The target was the competence/damage-inducible CinA C-terminal domain protein from Neoehrlichia.

Target sequence: MLNNKYLIEKARRCISYLSKNNLKIVLAESCTGGLLSFLFSSIPGASKILYASFVTYSNESKISVLNINRDIICKFGTVSKEVSRLMAMEALNISPLANISISITGFASPYEEINNMKIVQSDKLVGLVYIGCITSNYKEIIKEYNFGKISRYKIQTKAASAAIDCIVNMIKNNINL

Starting minibinder sequence: DEREAIRDSYLDRMRAYLAIRRRSRRRDRNGRMRRAAYEMSRTLRQLRLRYPDIYREVQAAFA

All structures and binding outcomes described here were computed, not measured.

The first candidate combined A16Y and Y17V in the binder's first helix, where A16 lay against target N137 and Y138, and Y17 also touched Y138. Computed binding went down sharply relative to the starting design, the initial incumbent. The candidate could not be placed reliably on the target. A bulky ring at 16 may have crowded the site, or valine at 17 may have been too short to cover Y138.

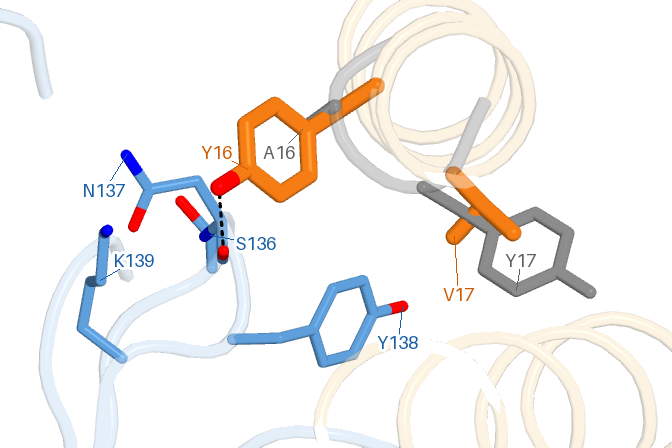
A16Y and Y17V near target N137 and Y138, with old side chains in gray, new ones in orange and target residues in blue. Dashes in these pictures mark polar contacts in a single prediction; the text goes by what most predictions agree on, which may be fewer bonds.

Y10F and R13Y came next, on the same helix. Binder Y10 rested on target P96. Binder R13 hydrogen-bonded to the target backbone at L92, S95, P96 and A98 and touched S136, while its own backbone bonded to target Y138. A large drop in computed binding followed, leaving no dependable bound structure. Tyrosine cannot reproduce arginine's fan of hydrogen-bond donors, a plausible cause, although Y10F could have contributed.

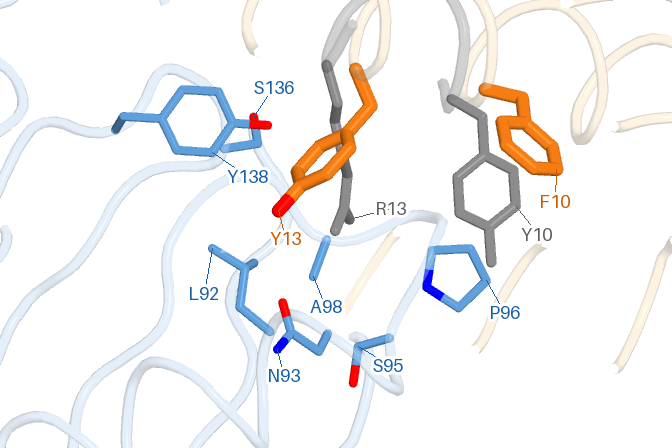
R13Y and Y10F overlaid on the incumbent's pose, with target L92, S95, P96 and A98.

R42M replaced an arginine in the binder's second helix that lay against target E90 and formed a salt bridge with it. With this single change, computed binding fell steeply, and the binder's position became uncertain. Methionine keeps a long, flexible chain but has no charge, which suggested that the pairing with E90 mattered.

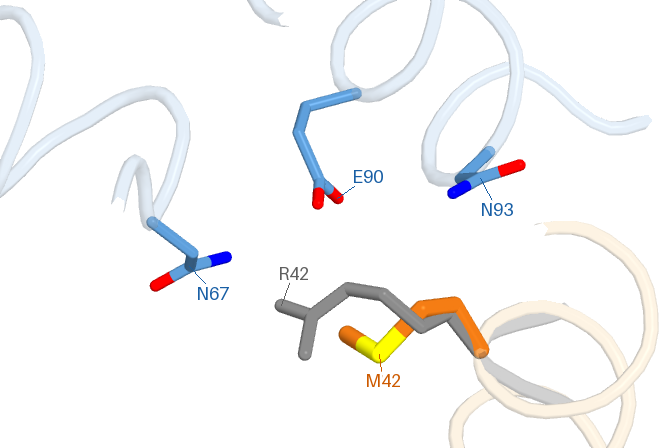
R42M overlaid on the incumbent's pose, with target N67, E90 and N93.

The fourth candidate carried I6A and R32E. Binder I6, in the first helix, touched target L97; binder R32, in the second, sat near the like charge of target K139. Computed binding went far down, and no reliable complex emerged. Glutamate should in principle suit a neighboring lysine, so the loss of nonpolar bulk against L97 was the simpler explanation, though the changes were not separated.

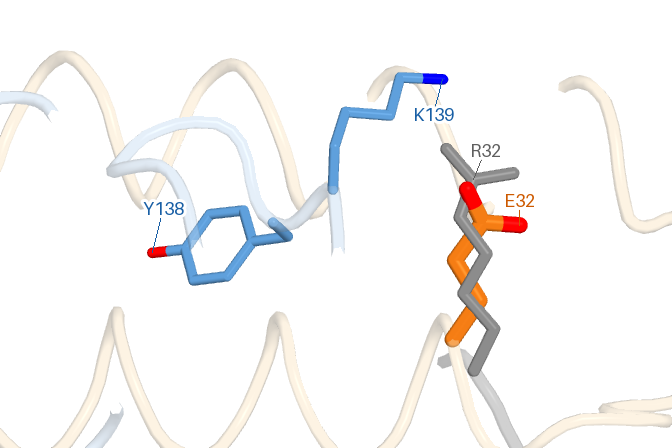
R32E overlaid on the incumbent's pose, with target Y138 and K139.

A16E and R42E introduced acids at the binder alanine beside target N137 and Y138 and at the binder arginine paired with target E90. The result was a large decrease in computed binding, without a trustworthy docking arrangement. Glutamate at 42 would turn attraction to E90 into repulsion, and at 16 it would bring bulk and charge into a close contact. Either could have been responsible.

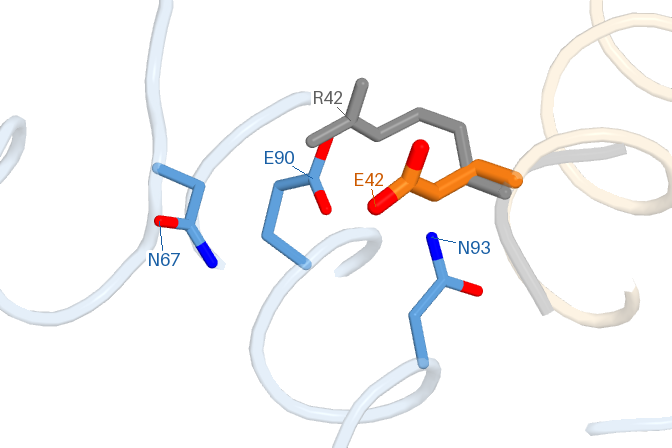
R42E overlaid on the incumbent's pose, with target N67, E90 and N93.

R13V was then paired with Q46E. Binder R13 gripped the target backbone at L92, S95, P96 and A98, and binder Q46, in the second helix, touched target I94. Computed binding again dropped heavily, and the new contacts could not be established. Valine has no side-chain donors to offer that backbone, and a charged glutamate was probably a poor neighbor for nonpolar I94.

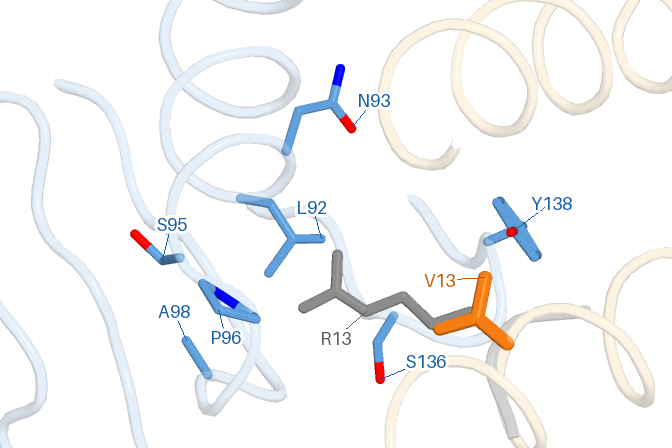
R13V overlaid on the incumbent's pose, with target L92, S95, P96 and A98.

The seventh candidate made the changes S9T and R35Y. Binder S9, in the first helix, hydrogen-bonded to the backbone of target P96. Binder R35, in the second, lay against target R85 despite their like charges and formed a salt bridge with target E140. Computed binding came out much lower, with the placement unresolved. Losing the salt bridge may have outweighed any relief from repulsion, or threonine's extra methyl may have fitted poorly beside P96.

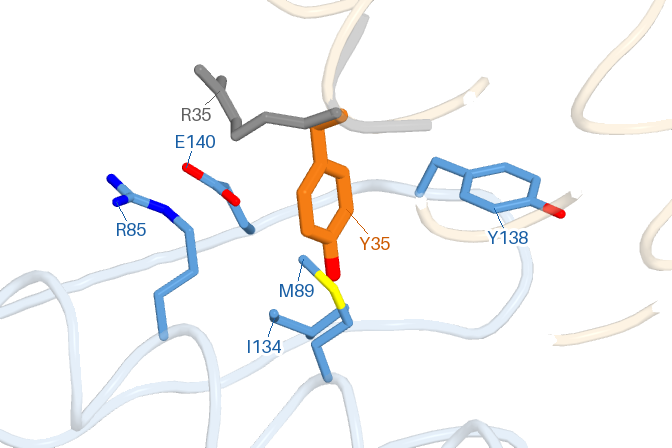
R35Y overlaid on the incumbent's pose, with target R85, Y138 and E140.

A36G removed the methyl group with which this position in the binder's second helix touched target Y138. Computed binding went down, and the model gave no dependable binding mode. Glycine both gives up that nonpolar contact and tends to destabilize helices, and either effect could account for the decline.

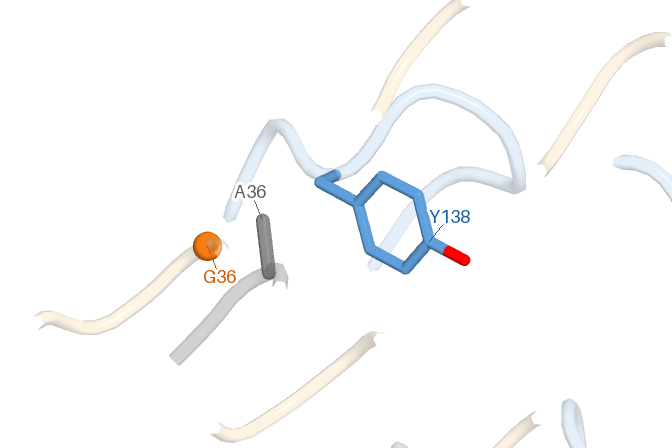
A36G beside target Y138.

R13Q and R32A together altered the binder's contact with the target backbone at L92, S95, P96 and A98 and its positive charge near target K139. This sent computed binding down by a wide margin, and the complex was poorly defined. Glutamine can donate hydrogen bonds, but it is shorter than arginine and neutral, so it probably could not serve the same set of backbone carbonyls. The effect of R32A alone remained unknown.

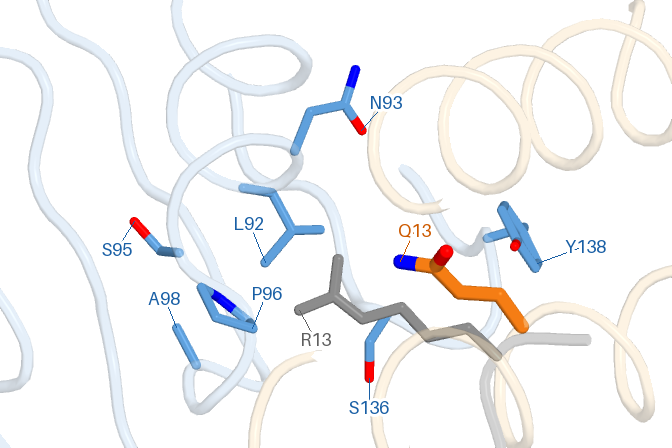
R13Q overlaid on the incumbent's pose, with target L92, S95, P96 and A98.

I6N, tested alone, put a polar amide in place of the binder isoleucine touching target L97. Computed binding decreased greatly, and no bound arrangement was convincing. Together with the earlier candidate containing I6A, this suggested that L97 needed a sizeable hydrophobic partner.

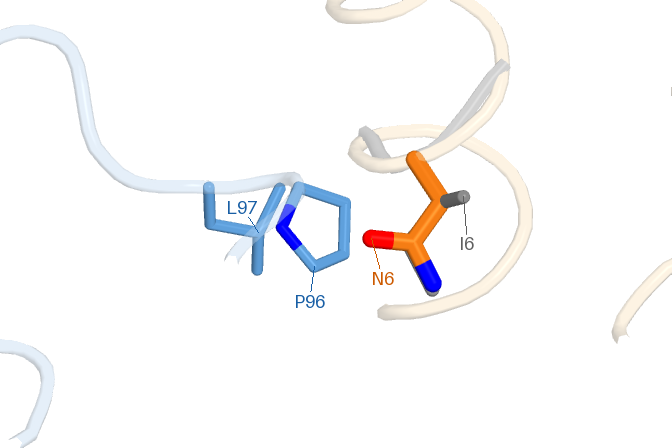
I6N overlaid on the incumbent's pose, with target P96 and L97.

R35P changed the binder arginine that lay along target R85 and paired with target E140. Computed binding was lower, and the binder could not be positioned with confidence. Like tyrosine, proline cannot form the salt bridge. It also lacks the backbone amide hydrogen that a helix needs, so distortion of the second helix was another possible cause.

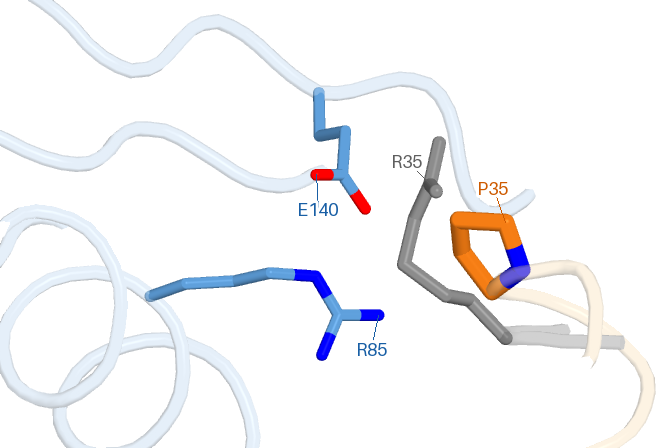
R35P near target R85 and E140.

The twelfth candidate joined R13M to Y17R, replacing the binder arginine that bonded to the target backbone around P96 and the binder tyrosine that touched target Y138. There was a steep fall in computed binding, with no reliable geometry to inspect. Methionine approaches arginine in length but cannot make its side-chain hydrogen bonds. Removing the aromatic partner of Y138 may have added to the loss.

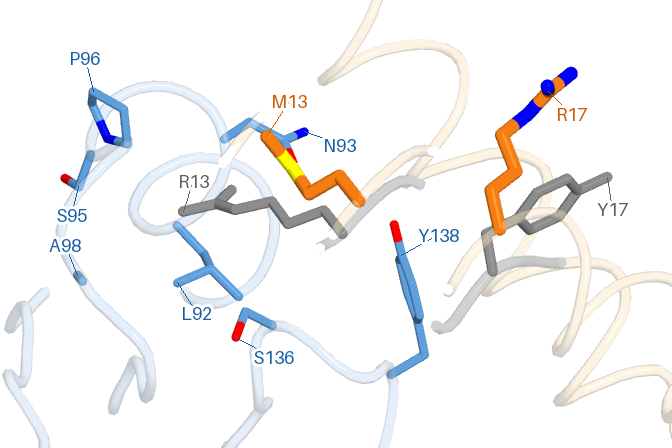
R13M and Y17R overlaid on the incumbent's pose, with target L92, S95, P96, A98 and Y138.

R32Y and Q46L both fell in the binder's second helix, where R32 sat near target K139 and Q46 touched target I94. Computed binding went up sharply, and this candidate became the incumbent. Binder Y32 lay against target Y138 and hydrogen-bonded to its backbone, while binder L46 touched target N93 as well as I94. The backbone of binder R42 also gained a hydrogen bond to N93. Tyrosine replaced a likely repulsion with direct contact, and leucine matched the nonpolar character of I94. Both plausibly helped, but neither was tested alone.

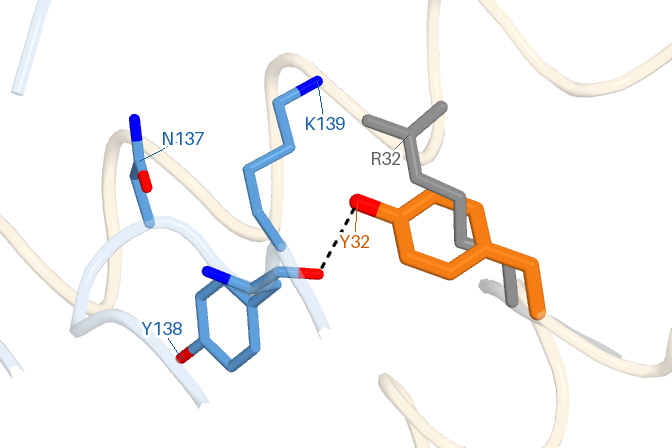
R32Y with target N137, Y138 and K139.

On this new background, E39M replaced a glutamate in the binder's second helix that touched target M89 and Y138. Computed binding rose further, and the candidate took over as the incumbent, retaining R32Y and Q46L. Binder M39 kept both contacts and also reached target L92 and I134. These surroundings were largely hydrophobic, so a flexible, uncharged side chain probably filled them better and avoided the cost of stripping water from a carboxylate.

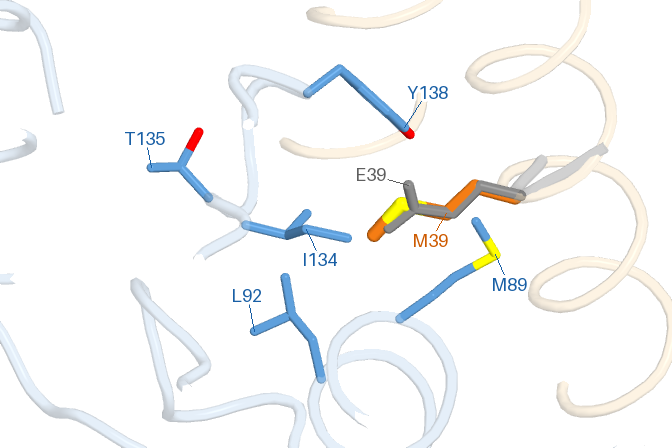
E39M among target M89, L92, I134 and Y138.

R13K and I20N were next applied to the incumbent's first helix. Binder R13 bonded to the target backbone at L92, S95, P96 and A98 and lay against L92, P96 and S136; binder I20 touched target Y138. Computed binding went down substantially. K13 kept the S136 contact and the bond from its own backbone to Y138, but lost the hydrogen bonds to the target backbone. N20 gave up Y138 and bonded to the backbone of target N137. Elsewhere, binder Y10 lost a hydrogen bond to the backbone of target N93, and binder R42 lost its bonds to N93 and the target backbone at N67. Positive charge at 13 thus appeared insufficient without arginine's arrangement of donors, although I20N may have shared in the decline.

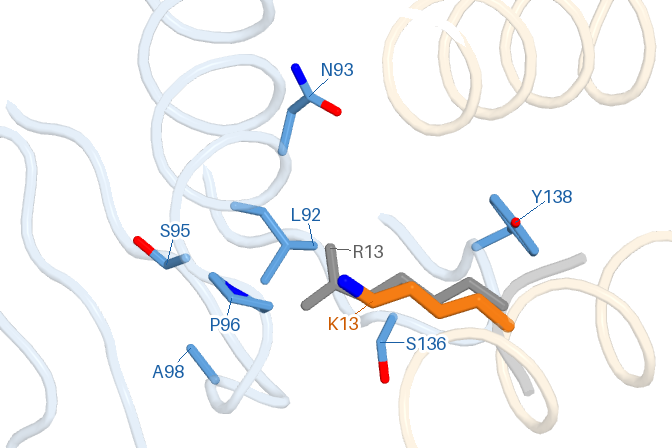
R13K with target L92, S95, P96, A98 and S136.

D12S changed a residue in the binder's first helix that had no persistent contact with the target. Computed binding stayed about level, and the incumbent was retained. S12 made no lasting contact either, consistent with a position outside the interface.

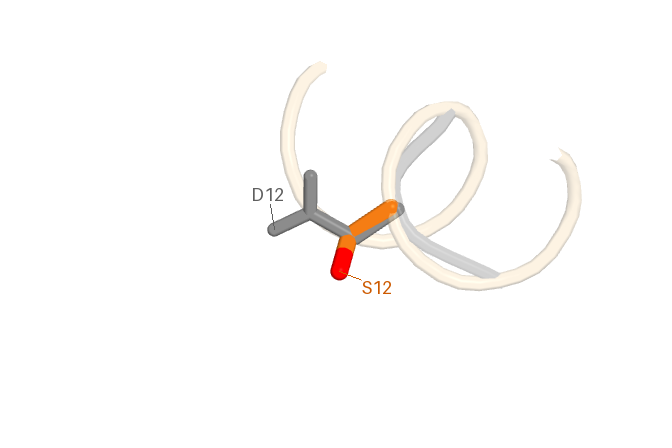
D12S, with no target residue close enough to be drawn.

The best design overall was the fourteenth candidate, carrying R32Y, E39M and Q46L. Its computed binding was far above that of the starting design, and its interface was predicted with confidence.

Final sequence: DEREAIRDSYLDRMRAYLAIRRRSRRRDRNGYMRRAAYMMSRTLRLLRLRYPDIYREVQAAFA

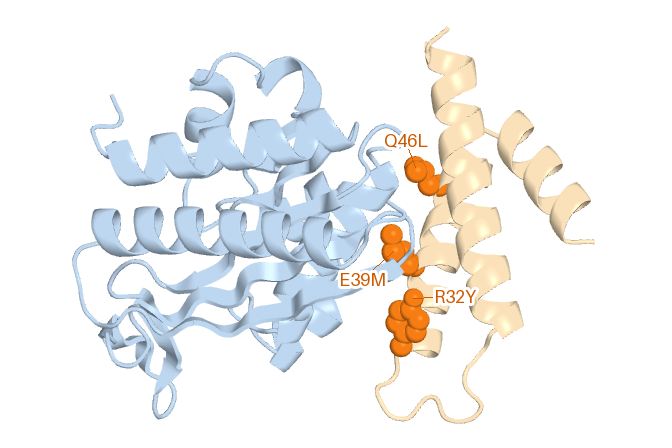
The final complex, with the target in pale blue, the binder in pale orange and side chains that differ from the start as orange spheres.

The predictions favored a binder that met this target with polar anchors and nonpolar contacts from two helices. In the first helix, they favored arginine at 13 for the target backbone at L92, S95, P96 and A98. Every replacement tried there accompanied a large loss in computed binding, though always alongside another change. Binder S9 and Y10 added backbone hydrogen bonds nearby, and a sizeable hydrophobe at 6 suited target L97. In the second helix, the predictions favored arginine at 42 for target E90 and, less clearly, at 35 for target E140, with binder T43 bonding to target N93.

Target Y138 was best served by small residues at binder positions 16 and 36 and by aromatic or hydrophobic ones at 17, 20 and 32, although of these only 36 was changed in isolation. Methionine at 39 was favored for the patch formed by target M89, L92, I134 and Y138, and leucine at 46, in combination with tyrosine at 32, suited target I94. The predictions argued against removing the anchoring arginines, placing polar or acidic side chains against the hydrophobic patches, and putting glycine or proline into the second helix where it faced the target.